# Reshaping a nanobody along a response regulator strand

One valine in the target does double duty: its backbone pairs with the nanobody's CDR3 loop, while its side chain meets a tyrosine from that loop. The target is a response regulator transcription factor from a Flavobacteriales bacterium.

Target sequence: MPAILNAEQSMVYCVIIEDQPAAAEVIQHILDKNFTDLKVAGIARNSEEGVKLIRSKSPDLVLTDVELPGGSGFDVLNMTSDQFY

Starting nanobody: QVQLQESGGGLVQTGGSLRLSCKASGRFHNLADMAWSRQAPGKQREFVASIDWGDSDTYYSGSVKGRFTVSRDNAKETVYLQMNDLKPEDSAVYYCAAIEDPFFFSPPYIQLYWGRGTQVTVSS

Co-folded model of the target and the binder:
Amino acid sequence: MPAILNAEQSMVYCVIIEDQPAAAEVIQHILDKNFTDLKVAGIARNSEEGVKLIRSKSPDLVLTDVELPGGSGFDVLNMTSDQFY
Amino acid sequence: QVQLQESGGGLVQTGGSLRLSCKASGRFHNLADMAWSRQAPGKQREFVASIDWGDSDTYYSGSVKGRFTVSRDNAKETVYLQMNDLKPEDSAVYYCAAIEDPFFFSPPYIQLYWGRGTQVTVSS
Repeated sequence: MPAILNAEQSMVYCVIIEDQPAAAEVIQHILDKNFTDLKVAGIARNSEEGVKLIRSKSPDLVLTDVELPGGSGFDVLNMTSDQFY
Repeated sequence: QVQLQESGGGLVQTGGSLRLSCKASGRFHNLADMAWSRQAPGKQREFVASIDWGDSDTYYSGSVKGRFTVSRDNAKETVYLQMNDLKPEDSAVYYCAAIEDPFFFSPPYIQLYWGRGTQVTVSS
């Protein structure tokens, strides 16, 4: 069981960062198989949009493509870590 | 960083077979979920097949079910896609994807990796 999905949590809100909108359906298939009661709160197309979306939606989970136009998923982690820790 | 490398693409006749491989290097763990997708020119990238991290269950899109088989060799950190009875509609760039297993990493961040793709062309 993924660590973020414990028995006490009823709904997990996820933000996806992926520059290819068509890939979101593939990502949704992967998420549905690994998590129960998960909702995608939004999808960002690059790291800058991703940071804004994370701060506005306050998600429980961020799924990010490692290689993004103009940056990386690692940049998103560095810029939003204070939101979670 | 994890790198995914697809291989095995090429030109094949209708009704033929190909086997694609996706080898991971770096931080990839054998418990991560892996999936195949494909994208034809001018079309959306679509899900093809996946294999679960826990019990190795497999999932297929309706368009490939019964013709394609996904498998994984965890010791080699390689996922395979056996494609049989190929049709011109199967022509596409095939991409493998992987996510880190959240059980072994610190949420809330899960990283998604894509390979560079391998071309499959099915001729009449």

That valine, V62, lies in the target strand that CDR3 runs alongside. Numbering is sequential along each chain and follows no antibody scheme. All structures and outcomes here are computed, and none is confirmed by experiment.

## Y59F, I110T and Y113L

Binder Y59 touches target K33, and Y113 touches V66. Binder I110 pairs with the target backbone and rests against F35, L61 and L63. Scored against the target, this candidate shows a large predicted loss in affinity. No reliable pose emerges, though threonine may be too small and polar for that greasy patch.

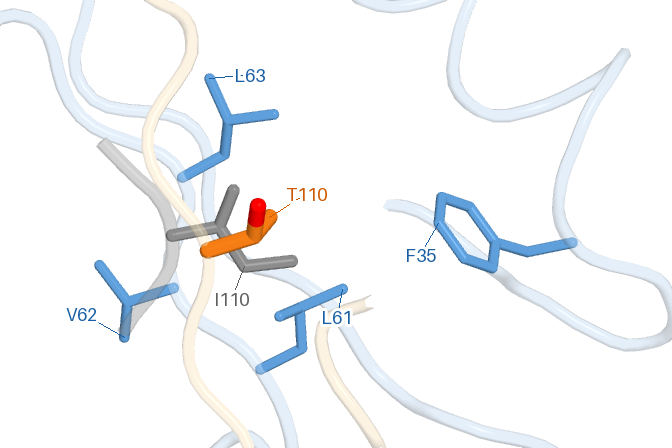
I110T near target F35, L61, V62 and L63, with the old side chain gray, the new one orange and target residues blue. Only one of the repeated predictions is pictured each time, with dashes for its possible hydrogen bonds; some don't hold up in repeat predictions, and the text doesn't count them.

## P108L, Y109W and I110L

Binder P108 touches target F84 and Y85, Y109 hydrogen-bonds to T80 and meets V62, L77 and F84, and I110 covers the F35 patch. The prediction is enhanced binding, making this the working design.

Binder L108 now meets target I4 and D60, while L110 keeps isoleucine's partners. W109 loses the T80 bonds but adds target I54, T64 and V76. Its larger ring plausibly fills this hydrophobic pocket better, although no swap is tested alone.

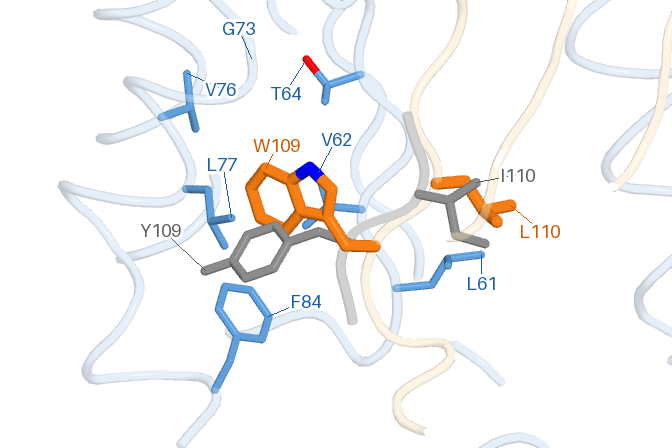
Y109W and I110L among target L61, V62, T64, V76, L77 and F84.

## F103I, P107E and L112I

Binder F103 touches target L77, P107 touches L5, and L112 lies against I27 and L63. This candidate is worth a look because it severely impairs predicted binding. Without a dependable pose, the effects of added charge and altered packing cannot be separated.

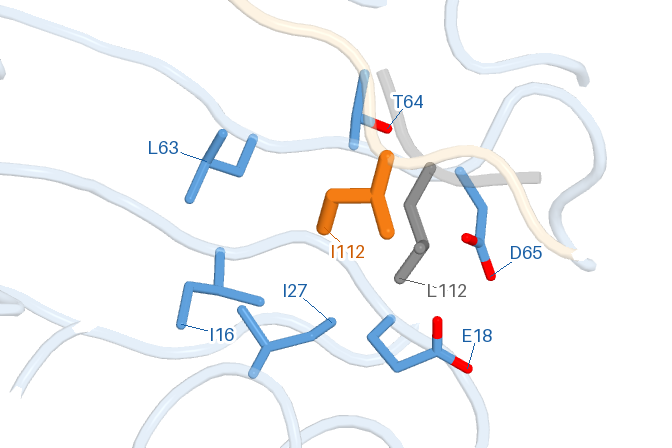
L112I beside target I27, L63, T64 and D65.

## P107D

Here only binder P107, which touches target L5, changes. Following the swap, the modelled complex shows greatly impaired binding and no trustworthy pose. Aspartate may be repelled by target D60, or the loop may miss proline's rigidity.

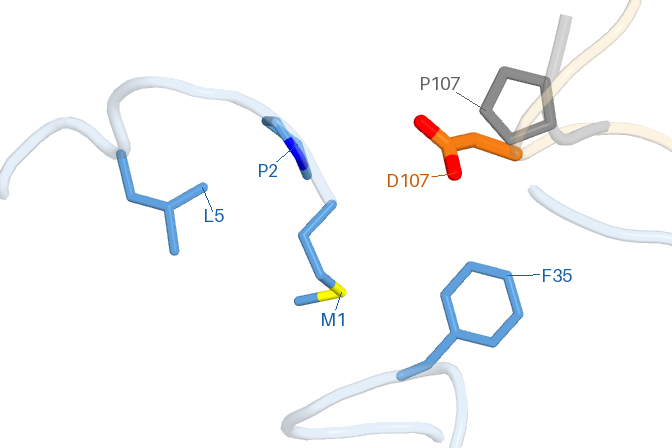
P107D with target M1, P2, L5 and F35.

## A32L, I99V and F104A

Binder I99 touches target I30, while A32 and F104 have no stable partners. The candidate shows a computed gain in affinity, and all three swaps carry forward.

Binder V99 retains target I30, L32 stays free, and A104 grazes Y85. Nearby, binder F105 gains target L77 and F84, and S106 gains Y85, suggesting that the loop settles differently.

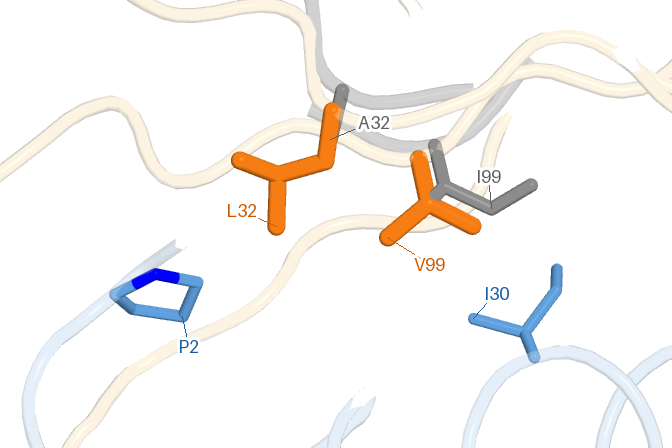
I99V and A32L with target P2 and I30.

## F105Y, P107R and L108E

Binder F105 meets target L77, F84 and Y85, P107 meets D60 and F84, and L108 meets F35 and L61. The predicted call is reduced binding.

Binder Y105 disengages, and R107 reaches target F35 and the N34 backbone. E108 touches target F84 but loses leucine's packing and its backbone bond to D60. A charge at this hydrophobic position is one possible cause.

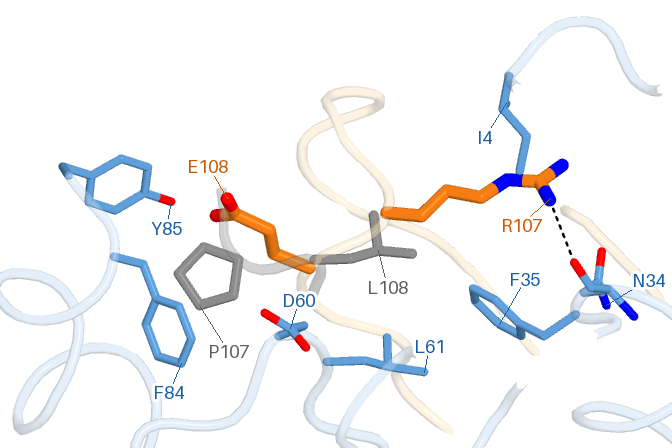
L108E and P107R near target N34, F35, D60, L61 and F84.

## D101N, P107I and Y113Q

Binder D101 has no regular partner, P107 touches target D60 and F84, and Y113 touches V66. Together these swaps sharply impair modelled binding. No convincing pose remains to explain why.

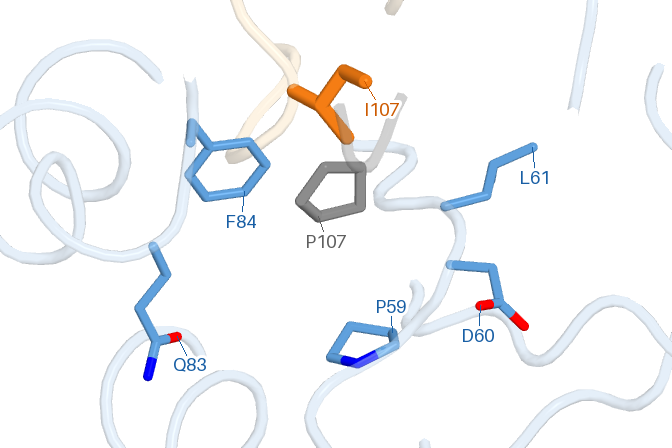
P107I laid onto the earlier design's pose, near target P59, D60, L61 and F84.

## P102L

Binder P102 makes no lasting target contact. Following this swap, the complex shows improved predicted binding, and L102 joins the working design.

The leucine reaches target F74, while binder F103 and F105 release target L77. The benefit may come from the new hydrophobic contact, a freer backbone, or both.

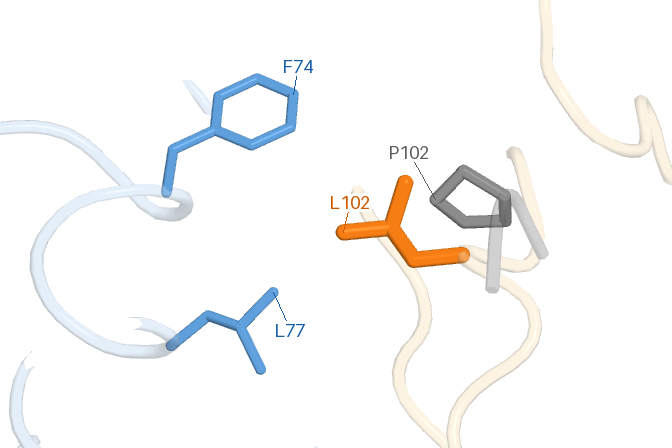
P102L beside target F74 and L77.

## F105G

Binder F105 now lacks a steady partner. Scored against the target, the candidate shows essentially no change in predicted affinity and is set aside. Glycine also sits free, so the ring appears dispensable.

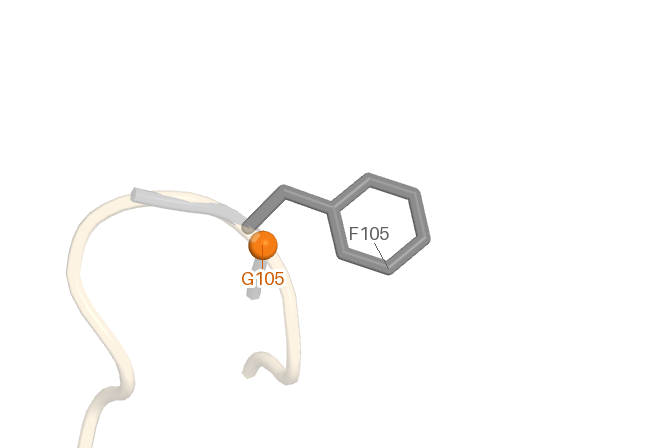
F105G, with no target residue close enough to draw.

## Q111L

Binder Q111 rests on target G73. The predicted call is little effect on binding, so the working design stands. L111 meets target V66 and F74, but binder L102 loses F74, perhaps an even trade.

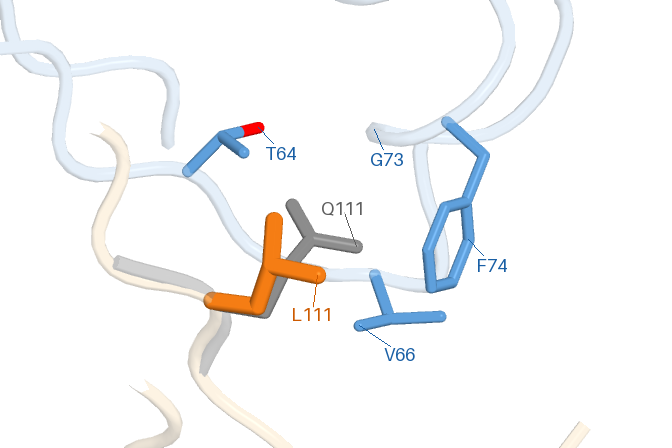
Q111L near target T64, V66, G73 and F74.

## S50T, Y59H and W109P

Binder S50 hydrogen-bonds to target H29, Y59 touches H29 and K33, and W109 fills its pocket. This candidate merits attention because it badly impairs computed binding.

The nanobody docks differently, with T50 and H59 against target H29 and H59 bonded to E25. Of tryptophan's target partners, P109 keeps only V76. Proline probably leaves the pocket underfilled and distorts the strand pairing.

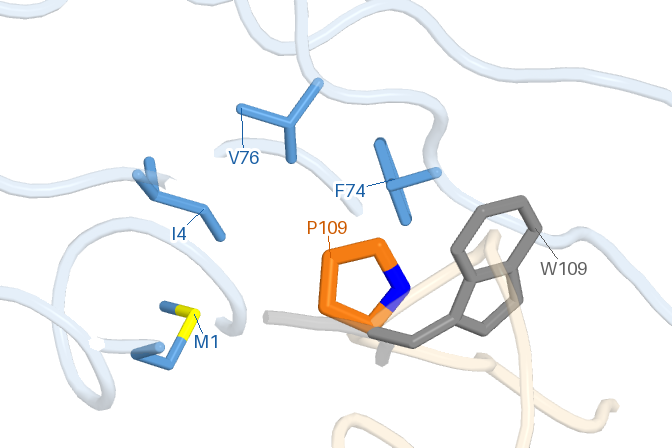
W109P near target M1, I4, F74 and V76, with the old binder laid onto the new pose.

## P107W, L108H and L112Q

Binder P107 lies along target D60 to V62, L108 touches L61, and L112 meets I27, L63 and D65. After these swaps, the complex shows far weaker predicted binding.

Binder W107 meets target D60 and F84, and H108 meets F35 and L61. Q112 hydrogen-bonds to target E18 and D65 but gives up leucine's packing. Backbone pairing survives, suggesting that it cannot make up for poorly matched side chains.

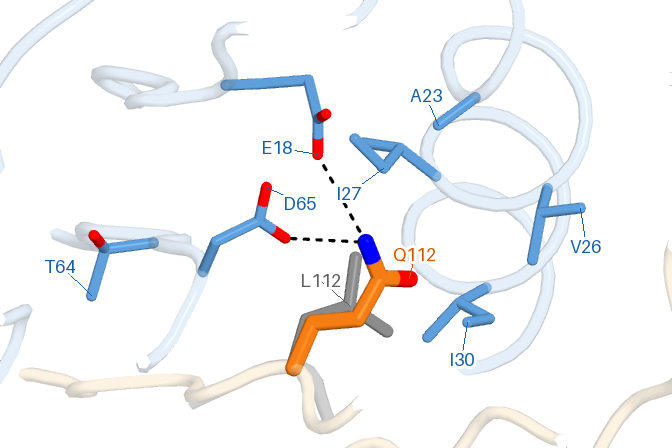
L112Q among target E18, I27, T64 and D65.

## L108Y, W109L and Q111R

Binder L108 touches target L61, W109 occupies the pocket, and Q111 touches G73. The candidate shows a large computed loss in affinity.

Binder Y108 adds target M1 and L5, and R111 reaches V66, F74 and L77, but L109 retains only V62 and L77. An underfilled pocket is again a likely contributor.

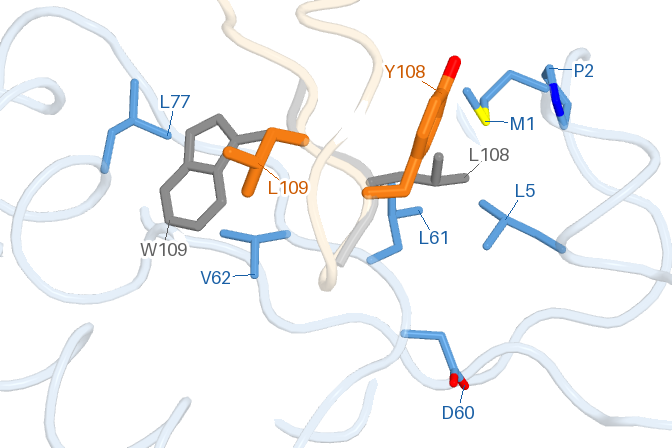
L108Y and W109L with target M1, L5, L61, V62 and L77.

## F105G, P107R and Q111L

Binder F105 is unengaged, P107 lies along target D60 to V62, and Q111 touches G73. The prediction is stronger binding, and all three swaps enter the working design.

Binder R107 hydrogen-bonds to the backbone of target P59 and T80 and leans on D60. G105 brushes target T80 and S81, and L111 meets F74. Since F105G and Q111L are each neutral alone, arginine probably drives the gain. It may need these neighbours, having appeared earlier in a weaker candidate with Y105 and E108.

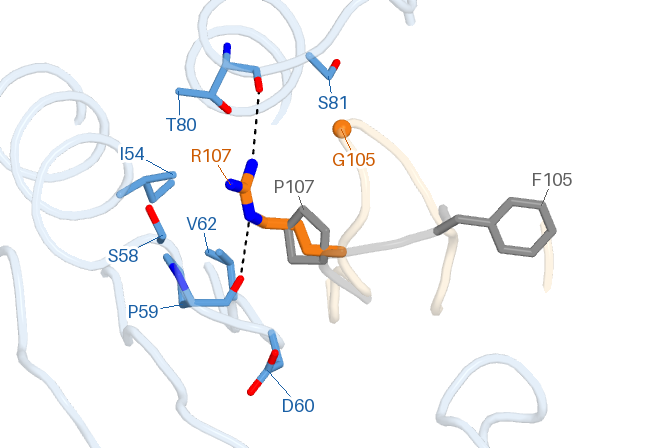
P107R and F105G near target P59, D60, T80 and S81.

## D33T

Binder D33 forms a salt bridge with target K33 and a hydrogen bond with N34. This swap is worth a look because it hardly moves predicted binding, and D33 stays. Threonine hydrogen-bonds to target K33, which apparently suffices.

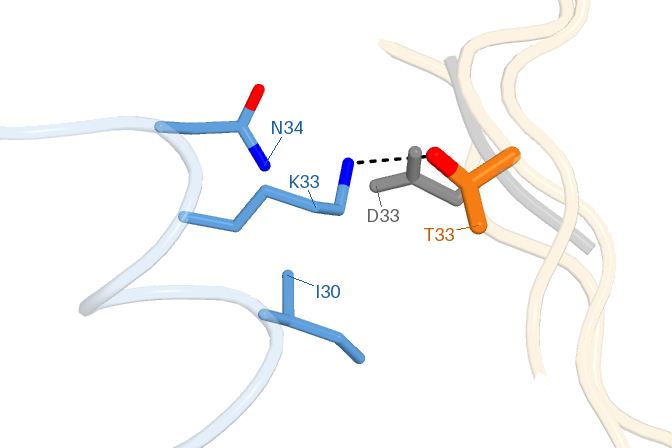
D33T beside target I30, K33 and N34.

## D33A, L102E and Y113G

Binder D33 holds target K33 and N34, L102 touches L77 and Y85, and Y113 covers V66. Following these swaps, the modelled complex shows much poorer binding.

Binder A33 trades its polar bonds for contact with target I30, while E102 and G113 only skim L77 and V66, respectively. Lost polar and hydrophobic contacts may both contribute.

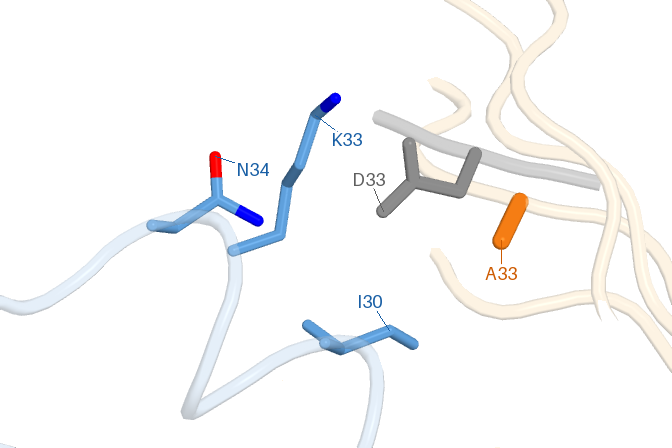
D33A beside target I30, K33 and N34.

## What the target wants

The best design carries A32L, I99V, P102L, F104A, F105G, P107R, P108L, Y109W, I110L and Q111L, and is predicted to bind far better than the start, in a confidently modelled pose.

Final nanobody: QVQLQESGGGLVQTGGSLRLSCKASGRFHNLLDMAWSRQAPGKQREFVASIDWGDSDTYYSGSVKGRFTVSRDNAKETVYLQMNDLKPEDSAVYYCAAVEDLFAGSRLWLLLYWGRGTQVTVSS

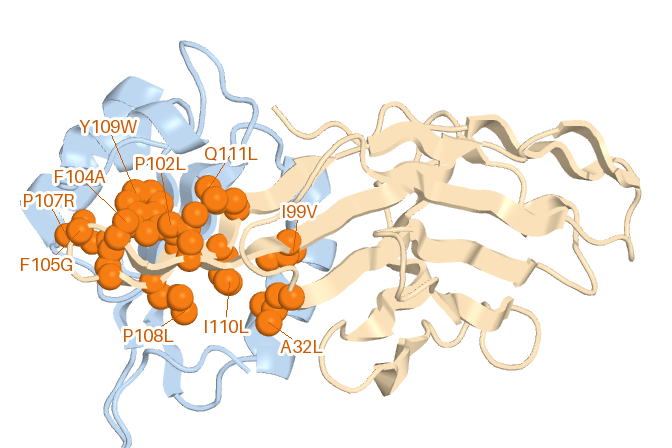
The final complex, with the target pale blue, the binder pale orange and side chains that differ from the start as orange spheres.

The predictions favor a CDR3 whose positions 108, 110 and 112 pair with the target backbone from D60 to V66. Leucines suit all three, covering target I27, F35, L61 and L63. Binder position 109 does best with a large aromatic, tryptophan, in the pocket lined by target I54, V62, V76 and L77.

Around this core, the models favor leucine at binder 102 and arginine at 107, the latter alongside G105 and L111. Binder 33 accepts aspartate or threonine as a polar partner for target K33.

The clearest thing to avoid is aspartate at binder 107. Candidates that shrink 109, put polar side chains at 108, 110 or 112, or replace Y113 also fare poorly in the predictions, although each of those warnings comes from combined swaps.